Substitutions in a minibinder against a MarR-type protein

An isoleucine lying between two arginines on one helix marked the binding site of the target, a bacterial HTH marR-type domain-containing protein. The binder was an 87-residue minibinder with three helices. All structures and effects came from computation, and none was measured experimentally.

Target sequence: MDIVRHAGQAPLLRDLSSRLLNQTAILVGRVVGEALAVEGTHRYQLAALATLDAFGALSQAELCRRTNIDRSDMNAVVNELEKDGAVTRASDPDDRRQNIVELTETGKDRFARLKTSLKKAEDRALAPLAPADRRELMRLLRILHDYHAAPPPPAEPRY

Starting binder sequence: EEEEDDDDEEDERDKEEHEEKKKRIDEIQKEMFNQFLFLFLSGNIELALFTLEDLALFAFNKNSPHFFFFVKIYEYTQDYEEELEAE

Computed backbone of the complex, before any changes:
């Protein structure tokens, strides 16, 4: 319908890099997220598995800090992974309010499959880009991420 | 012997907090999706797409499984808009 076509045209919105980044994240996020879902895994589970693989057994508090996932969400993730047999949980001998979480052999095997699936999914998501362009994309994204992830400068006025 | 009651109570509290957040997230998603529908049915397809982009990003950031549904709707709505432009 003509009204729908005209209402959907806003050249400024098409040309904003920030909107293009958001749109691309959504579309790429689906490709990567679907690959995880085939392995029965969501992003928070991936973060926990990857962190335990890299650092070994950790308290739930340390998992939260390293993943930037809050306590209640991480508790749910650890419960899910424990039910799946991917992790074990034991009381922290130094603090009985904290649990020590460790990958099982099943969890290690699951994470190995996830790494393979993620590599394939990323290759599919980035398929239109030549290898040199993929490296440049990563470089540019790293620059933007590090700038915006840094604490903002103090807002103190000049004298 | 028996596990500590304090560990069970903290686990239940964490479960309740998680469920409360999930309900709040679901309510926000419903409200935003209804706004998308209103804009789409009113013929404001560009604003509808913008709303759906925000909704999909919200769902992604909250690790909501509804993310996949919202992205599918976004892709369909995007295709619809492109077909209209091609005419």
């Amino acid at each position: 319908m003509d009204i729908v076509r005209h209402a959907g045209q806003a050249p400024l919105l098409r040309d904003l890099s920030s909107r293009l980044l958001n749109q691309t994240a959504i579309l790429v996020g689906r490709v990567v997220g679907e690959a995880l879902a085939v392995e029965g895994t969501h992003r928070y589970q991936l973060a926990a598995l990857a962190t335990l693989d890299a650092f070994g057994a950790l308290s739930q508090a340390e998992l939260c800090r390293r993943t930037n996932i809050d306590r209640s969400d991480m508790n749910a993730v650890v419960n899910e992974l424990e039910k799946d047999g991917a992790v074990t949980r034991a009381s922290d001998p130094d603090d009985r309010r904290q649990n020590i979480v460790e990958l099982t052999e099943t969890g290690k095997d699951r994470f190995a499959r996830l790494k393979t699936s993620l590599k394939k999914a990323e290759d599919r998501a980035l398929a239109p880009l030549a290898p040199a362009d993929r490296r440049e994309l990563m470089r540019l994204l790293r620059i933007l991420h590090d700038y915006h992830a840094a604490p903002p400068p103090p807002a103190e006025p000049r004298y | 012997e028996e596990e500590e009651d304090d560990d069970d109570e903290e686990d239940e509290r964490d479960k309740e907090e998680h469920e409360e957040k999930k309900k709040r997230i679901d309510e926000i998603q419903k409200e935003m999706f209804n706004q998308f529908l209103f804009l789409f049915l009113s013929g404001n397809i560009e604003l509808a797409l913008f709303t759906l982009e925000d909704l999909a990003l919200f769902a992604f950031n909250k690790n909501s499984p509804h993310f996949f549904f919202f992205v599918k709707i976004y892709e369909y709505t995007q295709d619809y808009e492109e077909e209209l432009e091609a005419e």

The binder's second and third helices lay against that isoleucine, Ile26, and its neighbours from Arg19 to Glu34. The first helix met a polar patch from target Asp70 to Ala76. Each design was made from and compared with the baseline, the best sequence up to that point. All substitutions were in the binder.

The first design changed arginine 13 to alanine and valine 71 to arginine, and was predicted to weaken binding greatly. It could not be placed reliably on the target. Binder Arg13 had made no lasting contact, whereas Val71 had rested against target Ile26 and Arg30. A long, positive side chain there probably suffered crowding and repulsion from Arg30.

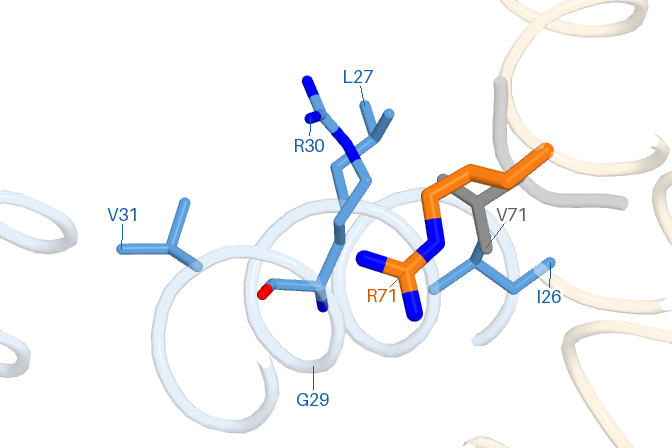
Valine 71 to arginine, overlaid on the baseline pose near target Ile26 and Arg30, with the old side chain gray, the new one orange and target residues blue. These views use one predicted model apiece and draw its polar contacts as dashes; the text follows the consensus of the predictions, so the two can differ.

With glutamate 10 to glutamine, valine 71 to alanine and glutamate 81 to leucine, predicted affinity increased. Binder Ala71 kept the contact with target Arg30 but no longer reached Ile26, and binder Tyr74 gained packing against target Gln23. Positions 10 and 81 made little or no contact. The smaller alanine may have let the third helix settle more closely, although no substitution could be credited alone. All three entered the baseline.

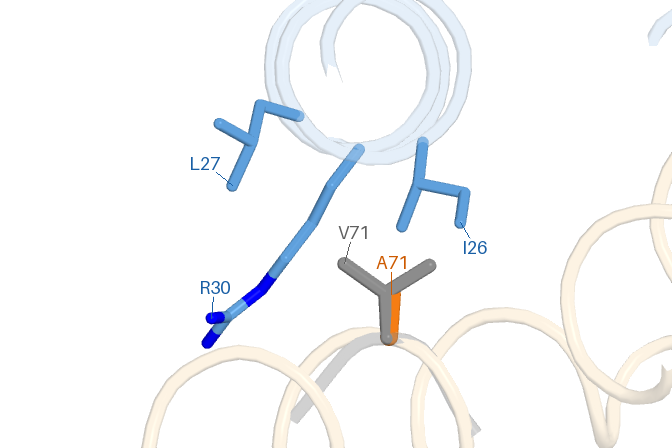
Valine 71 to alanine, with target Ile26, Leu27 and Arg30.

Changing phenylalanine 67 to glutamate and glutamate 85 to phenylalanine gave a large predicted loss. The ring of binder Phe67 had covered target Ile26, Gly29 and Arg30. Glu67 instead formed a salt bridge with target Arg43, Phe85 reached target Ile3, and the pose shifted. The new ion pair apparently did not make up for the lost aromatic packing.

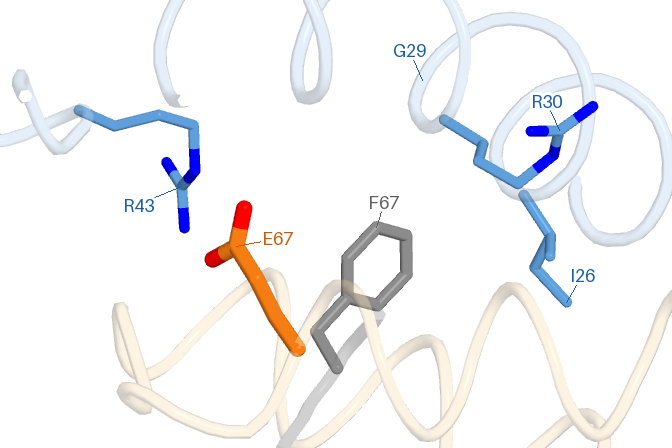
Phenylalanine 67 to glutamate, with target Ile26, Gly29, Arg30 and Arg43.

A design combining lysine 15 to asparagine, glutamate 17 to tryptophan and phenylalanine 50 to leucine was expected to be a much weaker binder. Binder Asn15 gained a hydrogen bond to target Asn75, but Trp17 only grazed target Ser72, against which the glutamate had packed. Leu50 retained target Arg19 and lost Leu13. Looser packing on both helices may have contributed.

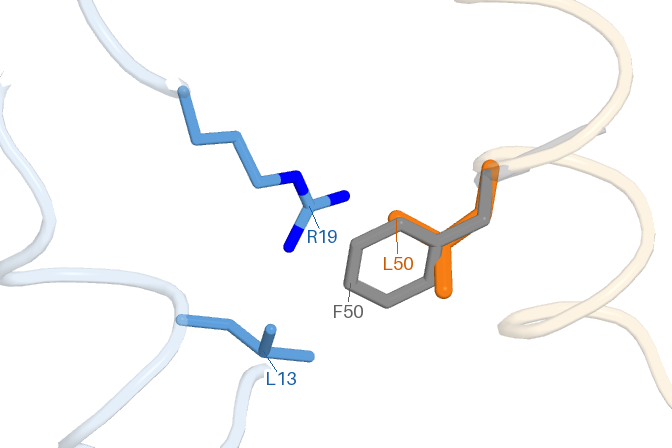
Phenylalanine 50 to leucine, with target Leu13 and Arg19.

Together, glutamate 53 to tyrosine and tyrosine 74 to asparagine were predicted to be severely damaging. No dependable binding mode emerged. Binder Glu53 had formed a salt bridge with target Arg19 and a hydrogen bond with Gln23, while Tyr74 had lain across target Gln23, Ile26 and Leu27. Tyrosine lacks the charge for the first role, and asparagine was probably too small and polar for the second.

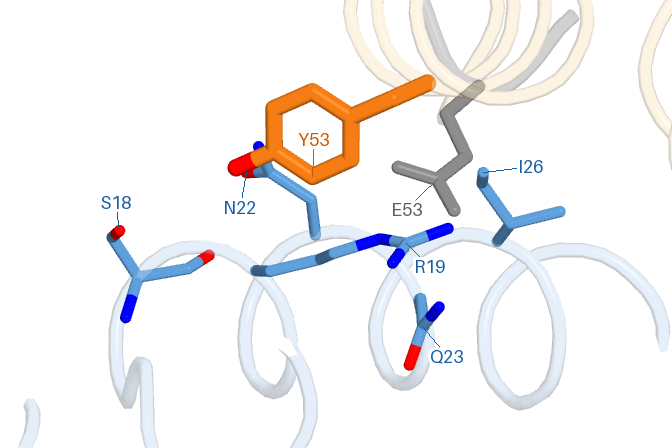
Glutamate 53 to tyrosine, overlaid on the baseline pose with target Arg19, Gln23 and Ile26.

Predicted affinity fell sharply with phenylalanine 67 to aspartate and tyrosine 74 to glutamate. The position of the binder was again uncertain. Both rings had shielded target Ile26, and carboxylates, which are costly to strip of water, were probably poor partners for that hydrophobic side chain.

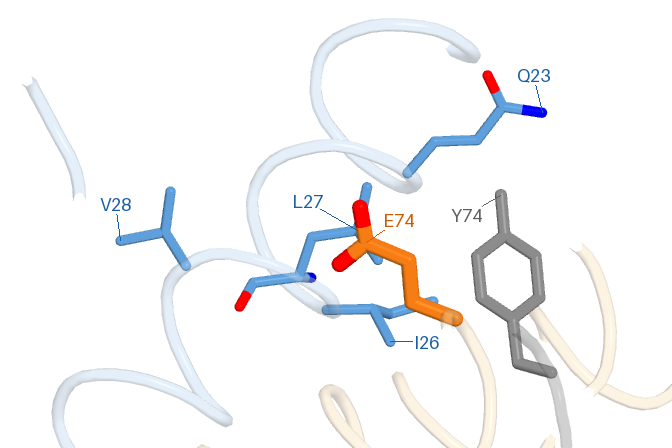
Tyrosine 74 to glutamate, overlaid on the baseline pose with target Gln23, Ile26 and Leu27.

The combination of glutamine 10 to arginine, phenylalanine 60 to tyrosine and phenylalanine 67 to tyrosine was predicted to weaken binding. Binder Tyr60 preserved the packing and backbone hydrogen bond with target Arg43. Tyr67 hydrogen-bonded to the backbone of target Ile26 and Arg30, but its packing was reduced to Gly29. Arg10 brought a positive charge close to target Arg71. Either that repulsion or the reduced packing could have explained the loss.

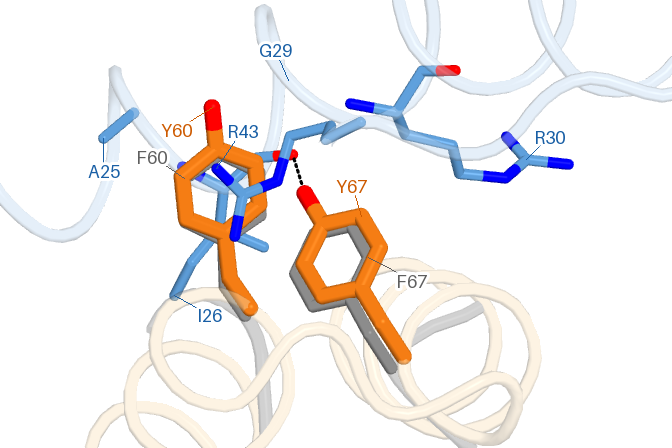
Phenylalanines 60 and 67 to tyrosine, with target Ile26, Gly29, Arg30 and Arg43.

Pairing phenylalanine 67 to isoleucine with alanine 86 to histidine led to a large predicted loss. Binder position 86 had no persistent contact before or after, and Ile67 lost the contacts with target Ile26, Gly29 and Arg30. Hydrophobicity alone thus seemed insufficient. Glycine leaves an opening on a helix surface, which a flat ring may cover better than a shorter, branched side chain.

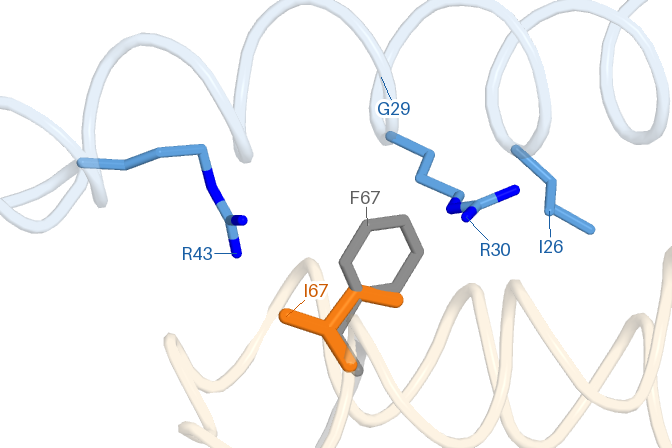
Phenylalanine 67 to isoleucine, with target Ile26, Gly29 and Arg30.

The substitutions glutamate 17 to leucine and glutamate 85 to methionine were predicted to be tolerated, with essentially no change. Binder Leu17 only brushed target Ser72, and Met85 gave up marginal contacts with target Gly8 and Gln9. Neither glutamate appeared essential, which also suggested that looser contact with Ser72 did not alone explain the loss in the Trp17 design. The baseline was retained.

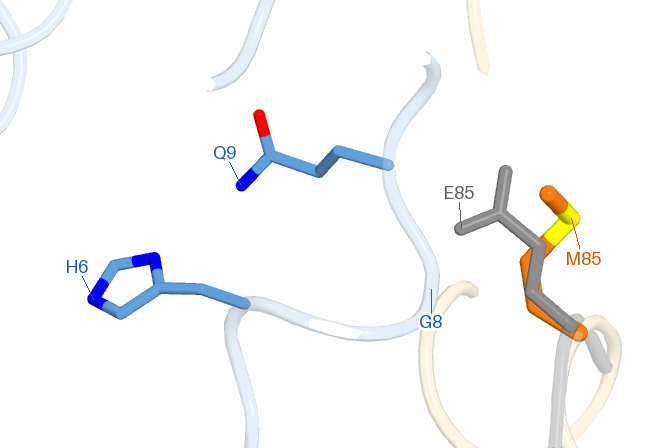
Glutamate 85 to methionine, with target His6, Gly8 and Gln9.

A design carrying phenylalanine 50 to isoleucine, asparagine 61 to serine and phenylalanine 67 to isoleucine was expected to bind far more weakly. Binder Ile50, like Leu50, kept target Arg19 but lost Leu13, and Ser61 remained at the fringe of target Tyr44. Ile67 again failed to engage the target. This may have been enough to cause the loss, so the effects at 50 and 61 were unresolved.

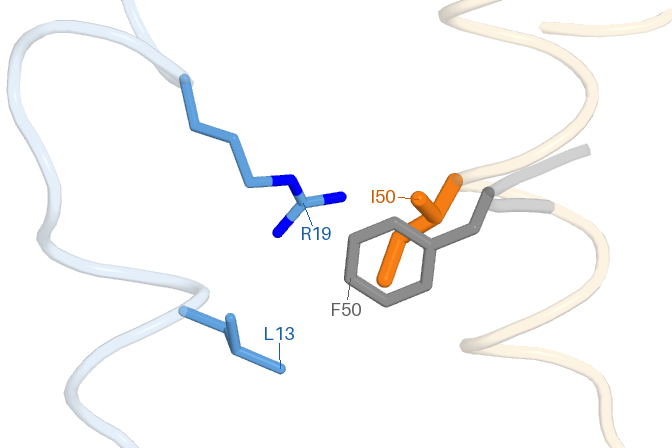
Phenylalanine 50 to isoleucine, with target Leu13 and Arg19.

Introducing glutamate 53 to glutamine, leucine 57 to alanine and lysine 62 to asparagine strongly decreased predicted affinity. Binder Gln53 still touched target Ile26, but the salt bridge to Arg19 and hydrogen bond to Gln23 were gone. Ala57 fell short of target Asn22 and Ile26, and Tyr74 lost packing with target Gln23 and Leu27. Position 62 stayed peripheral. The loss probably arose from removing both charge and bulk at the centre of the site.

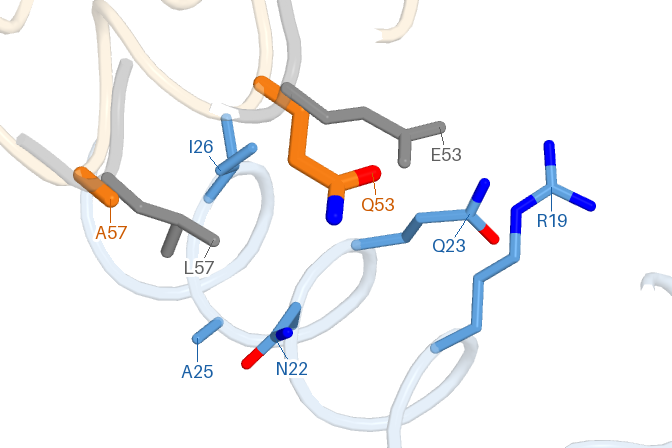
Glutamate 53 to glutamine and leucine 57 to alanine, with target Arg19, Asn22, Gln23 and Ile26.

Changing alanine 71 to arginine and glutamate 85 to tyrosine was predicted to be highly damaging. The complex could not be modelled with confidence. Binder Glu85 had been marginal, whereas Ala71 had sat against target Arg30. Both designs with arginine at binder position 71 therefore behaved alike, consistent with a poor fit in size and charge.

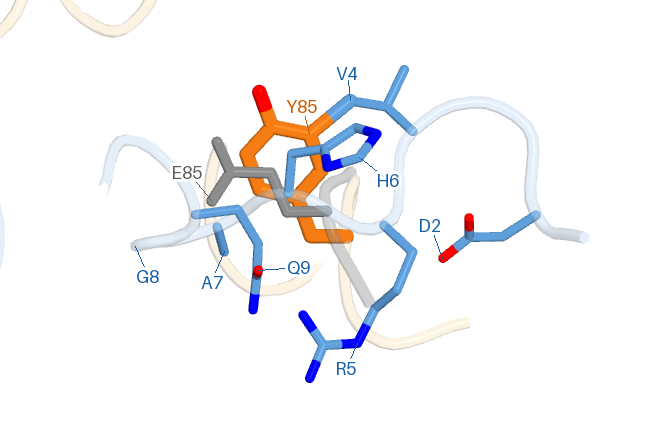
Glutamate 85 to tyrosine, overlaid on the baseline pose with target residues Asp2 and Val4 to Gln9.

For glutamate 3 to asparagine, alanine 59 to serine and asparagine 61 to lysine, the predicted loss was large. Binder positions 3 and 61 still only skimmed target Arg96 and Tyr44, respectively, and position 59 remained out of contact. Elsewhere, binder His18 lost packing with target Asp73, as did Phe67 with target Ile26. Contacts at the substituted positions did not explain the result.

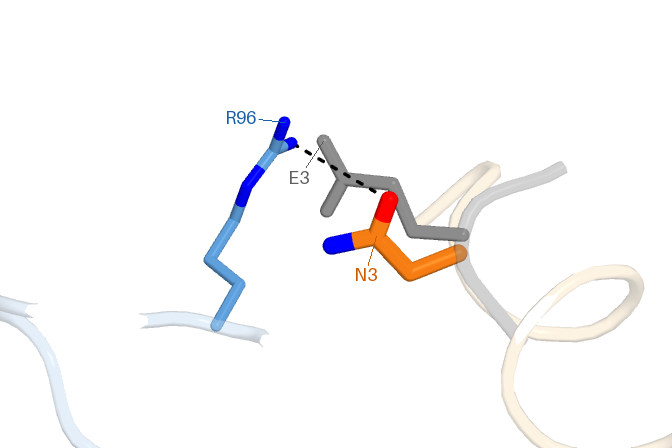
Glutamate 3 to asparagine, with target Arg96.

The design with aspartate 7 to leucine and tyrosine 74 to phenylalanine was expected to be a stronger binder. Binder Leu7 packed against target Arg97, which the aspartate had hardly reached, and Glu3 gained packing with target Arg96. Phe74 lost the hydrogen bond to target Gln23 but still covered Gln23, Ile26 and Leu27. The ring thus appeared to matter more than its hydroxyl, and leucine plausibly suited the aliphatic stretch of the arginine. Their separate effects were unknown, and both joined the baseline.

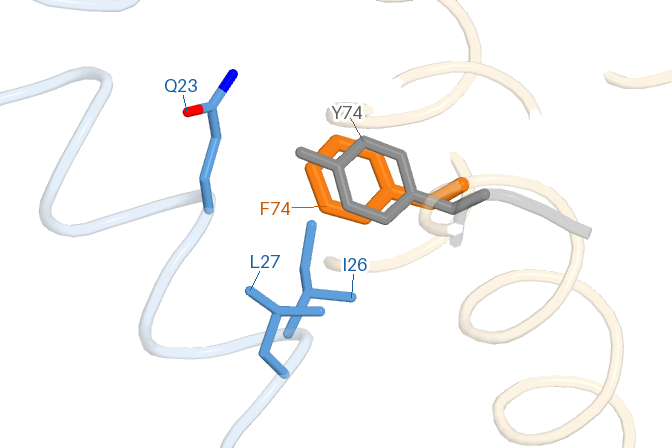
Tyrosine 74 to phenylalanine, with target Gln23, Ile26 and Leu27.

Combining glutamate 1 to glutamine, glutamine 10 to proline and glutamate 53 to glutamine was predicted to weaken binding substantially. Binder Gln53 lay against target Asn22 and Ile26 but again lacked the polar bonds to Arg19 and Gln23. The salt bridge from binder Glu46 to Arg19 also disappeared. Positions 1 and 10 had little contact, although proline may have disturbed the first helix. The recurring pattern suggested that Arg19 needed an acidic partner at 53.

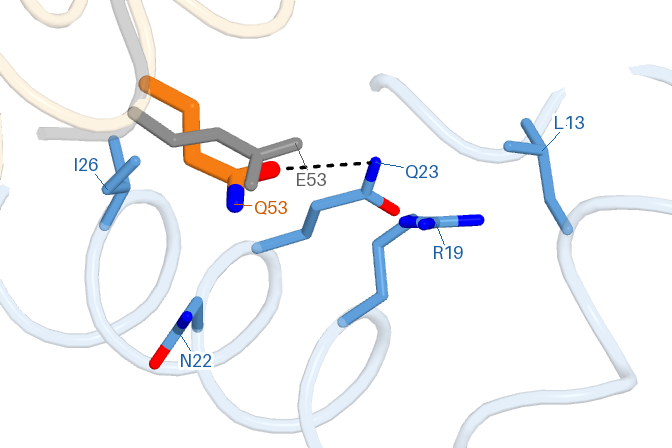
Glutamate 53 to glutamine, with target Arg19, Asn22, Gln23 and Ile26.

After aspartate 14 to histidine, histidine 18 to glycine and asparagine 61 to tyrosine, predicted affinity decreased steeply. Binder His14 lost the salt bridge to target Arg71. Gly18 gave up the hydrogen bond to target Asp73 and packing with Ala76, and binder Lys21 lost its hydrogen bond to target Ser72. Tyr61 kept a backbone hydrogen bond with target Tyr44. The damage therefore probably lay in the first helix, which glycine could also have destabilized.

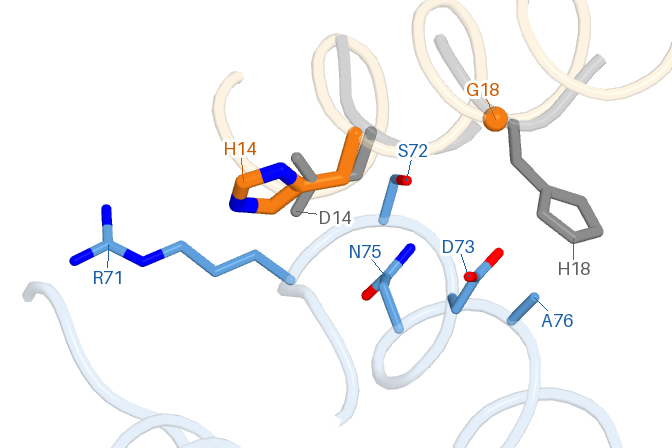
Aspartate 14 to histidine and histidine 18 to glycine, with target Arg71, Ser72, Asp73, Asn75 and Ala76.

The pair glutamate 4 to aspartate and phenylalanine 60 to lysine produced a large predicted loss. No reliable placement was obtained. Binder Glu4 had formed a salt bridge with target Arg96, which a shorter acid might not reach. Phe60 had rested on target Arg43, where lysine would replace an aromatic contact with a like charge.

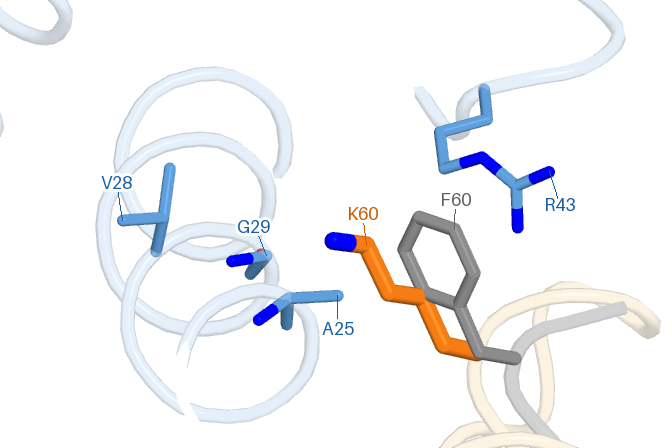
Phenylalanine 60 to lysine, overlaid on the baseline pose with target Ala25, Val28, Gly29 and Arg43.

The best design carried aspartate 7 to leucine, glutamate 10 to glutamine, valine 71 to alanine, tyrosine 74 to phenylalanine and glutamate 81 to leucine. Its interface was modelled with confidence, and it was expected to be a much stronger binder than the starting sequence.

Best binder sequence: EEEEDDLDEQDERDKEEHEEKKKRIDEIQKEMFNQFLFLFLSGNIELALFTLEDLALFAFNKNSPHFFFFAKIFEYTQDYLEELEAE

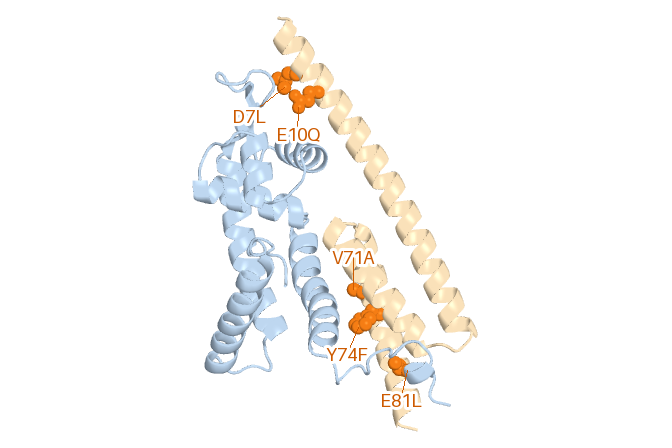
The whole complex, with the target pale blue, the binder pale orange and side chains differing from the start as orange spheres.

Because substitutions were made in groups, preferences at single positions remained inferences. The predictions favored a hydrophobic cover for target Ile26 and its neighbours, built from binder Phe67, Phe74 and Leu57, with a small residue at 71 and an aromatic ring at 60 against target Arg43. Around this core they favored acids facing the target's arginines, notably binder Glu53 with Arg19 and Asp14 with Arg71. Binder His18 and Lys21 served the polar patch around target Asp73, and Leu7 suited target Arg97. The predictions disfavored positive residues at binder positions 10, 60 and 71, all close to target arginines, as well as loss of the charge at 53 and acidic or non-aromatic side chains at 67 and 74.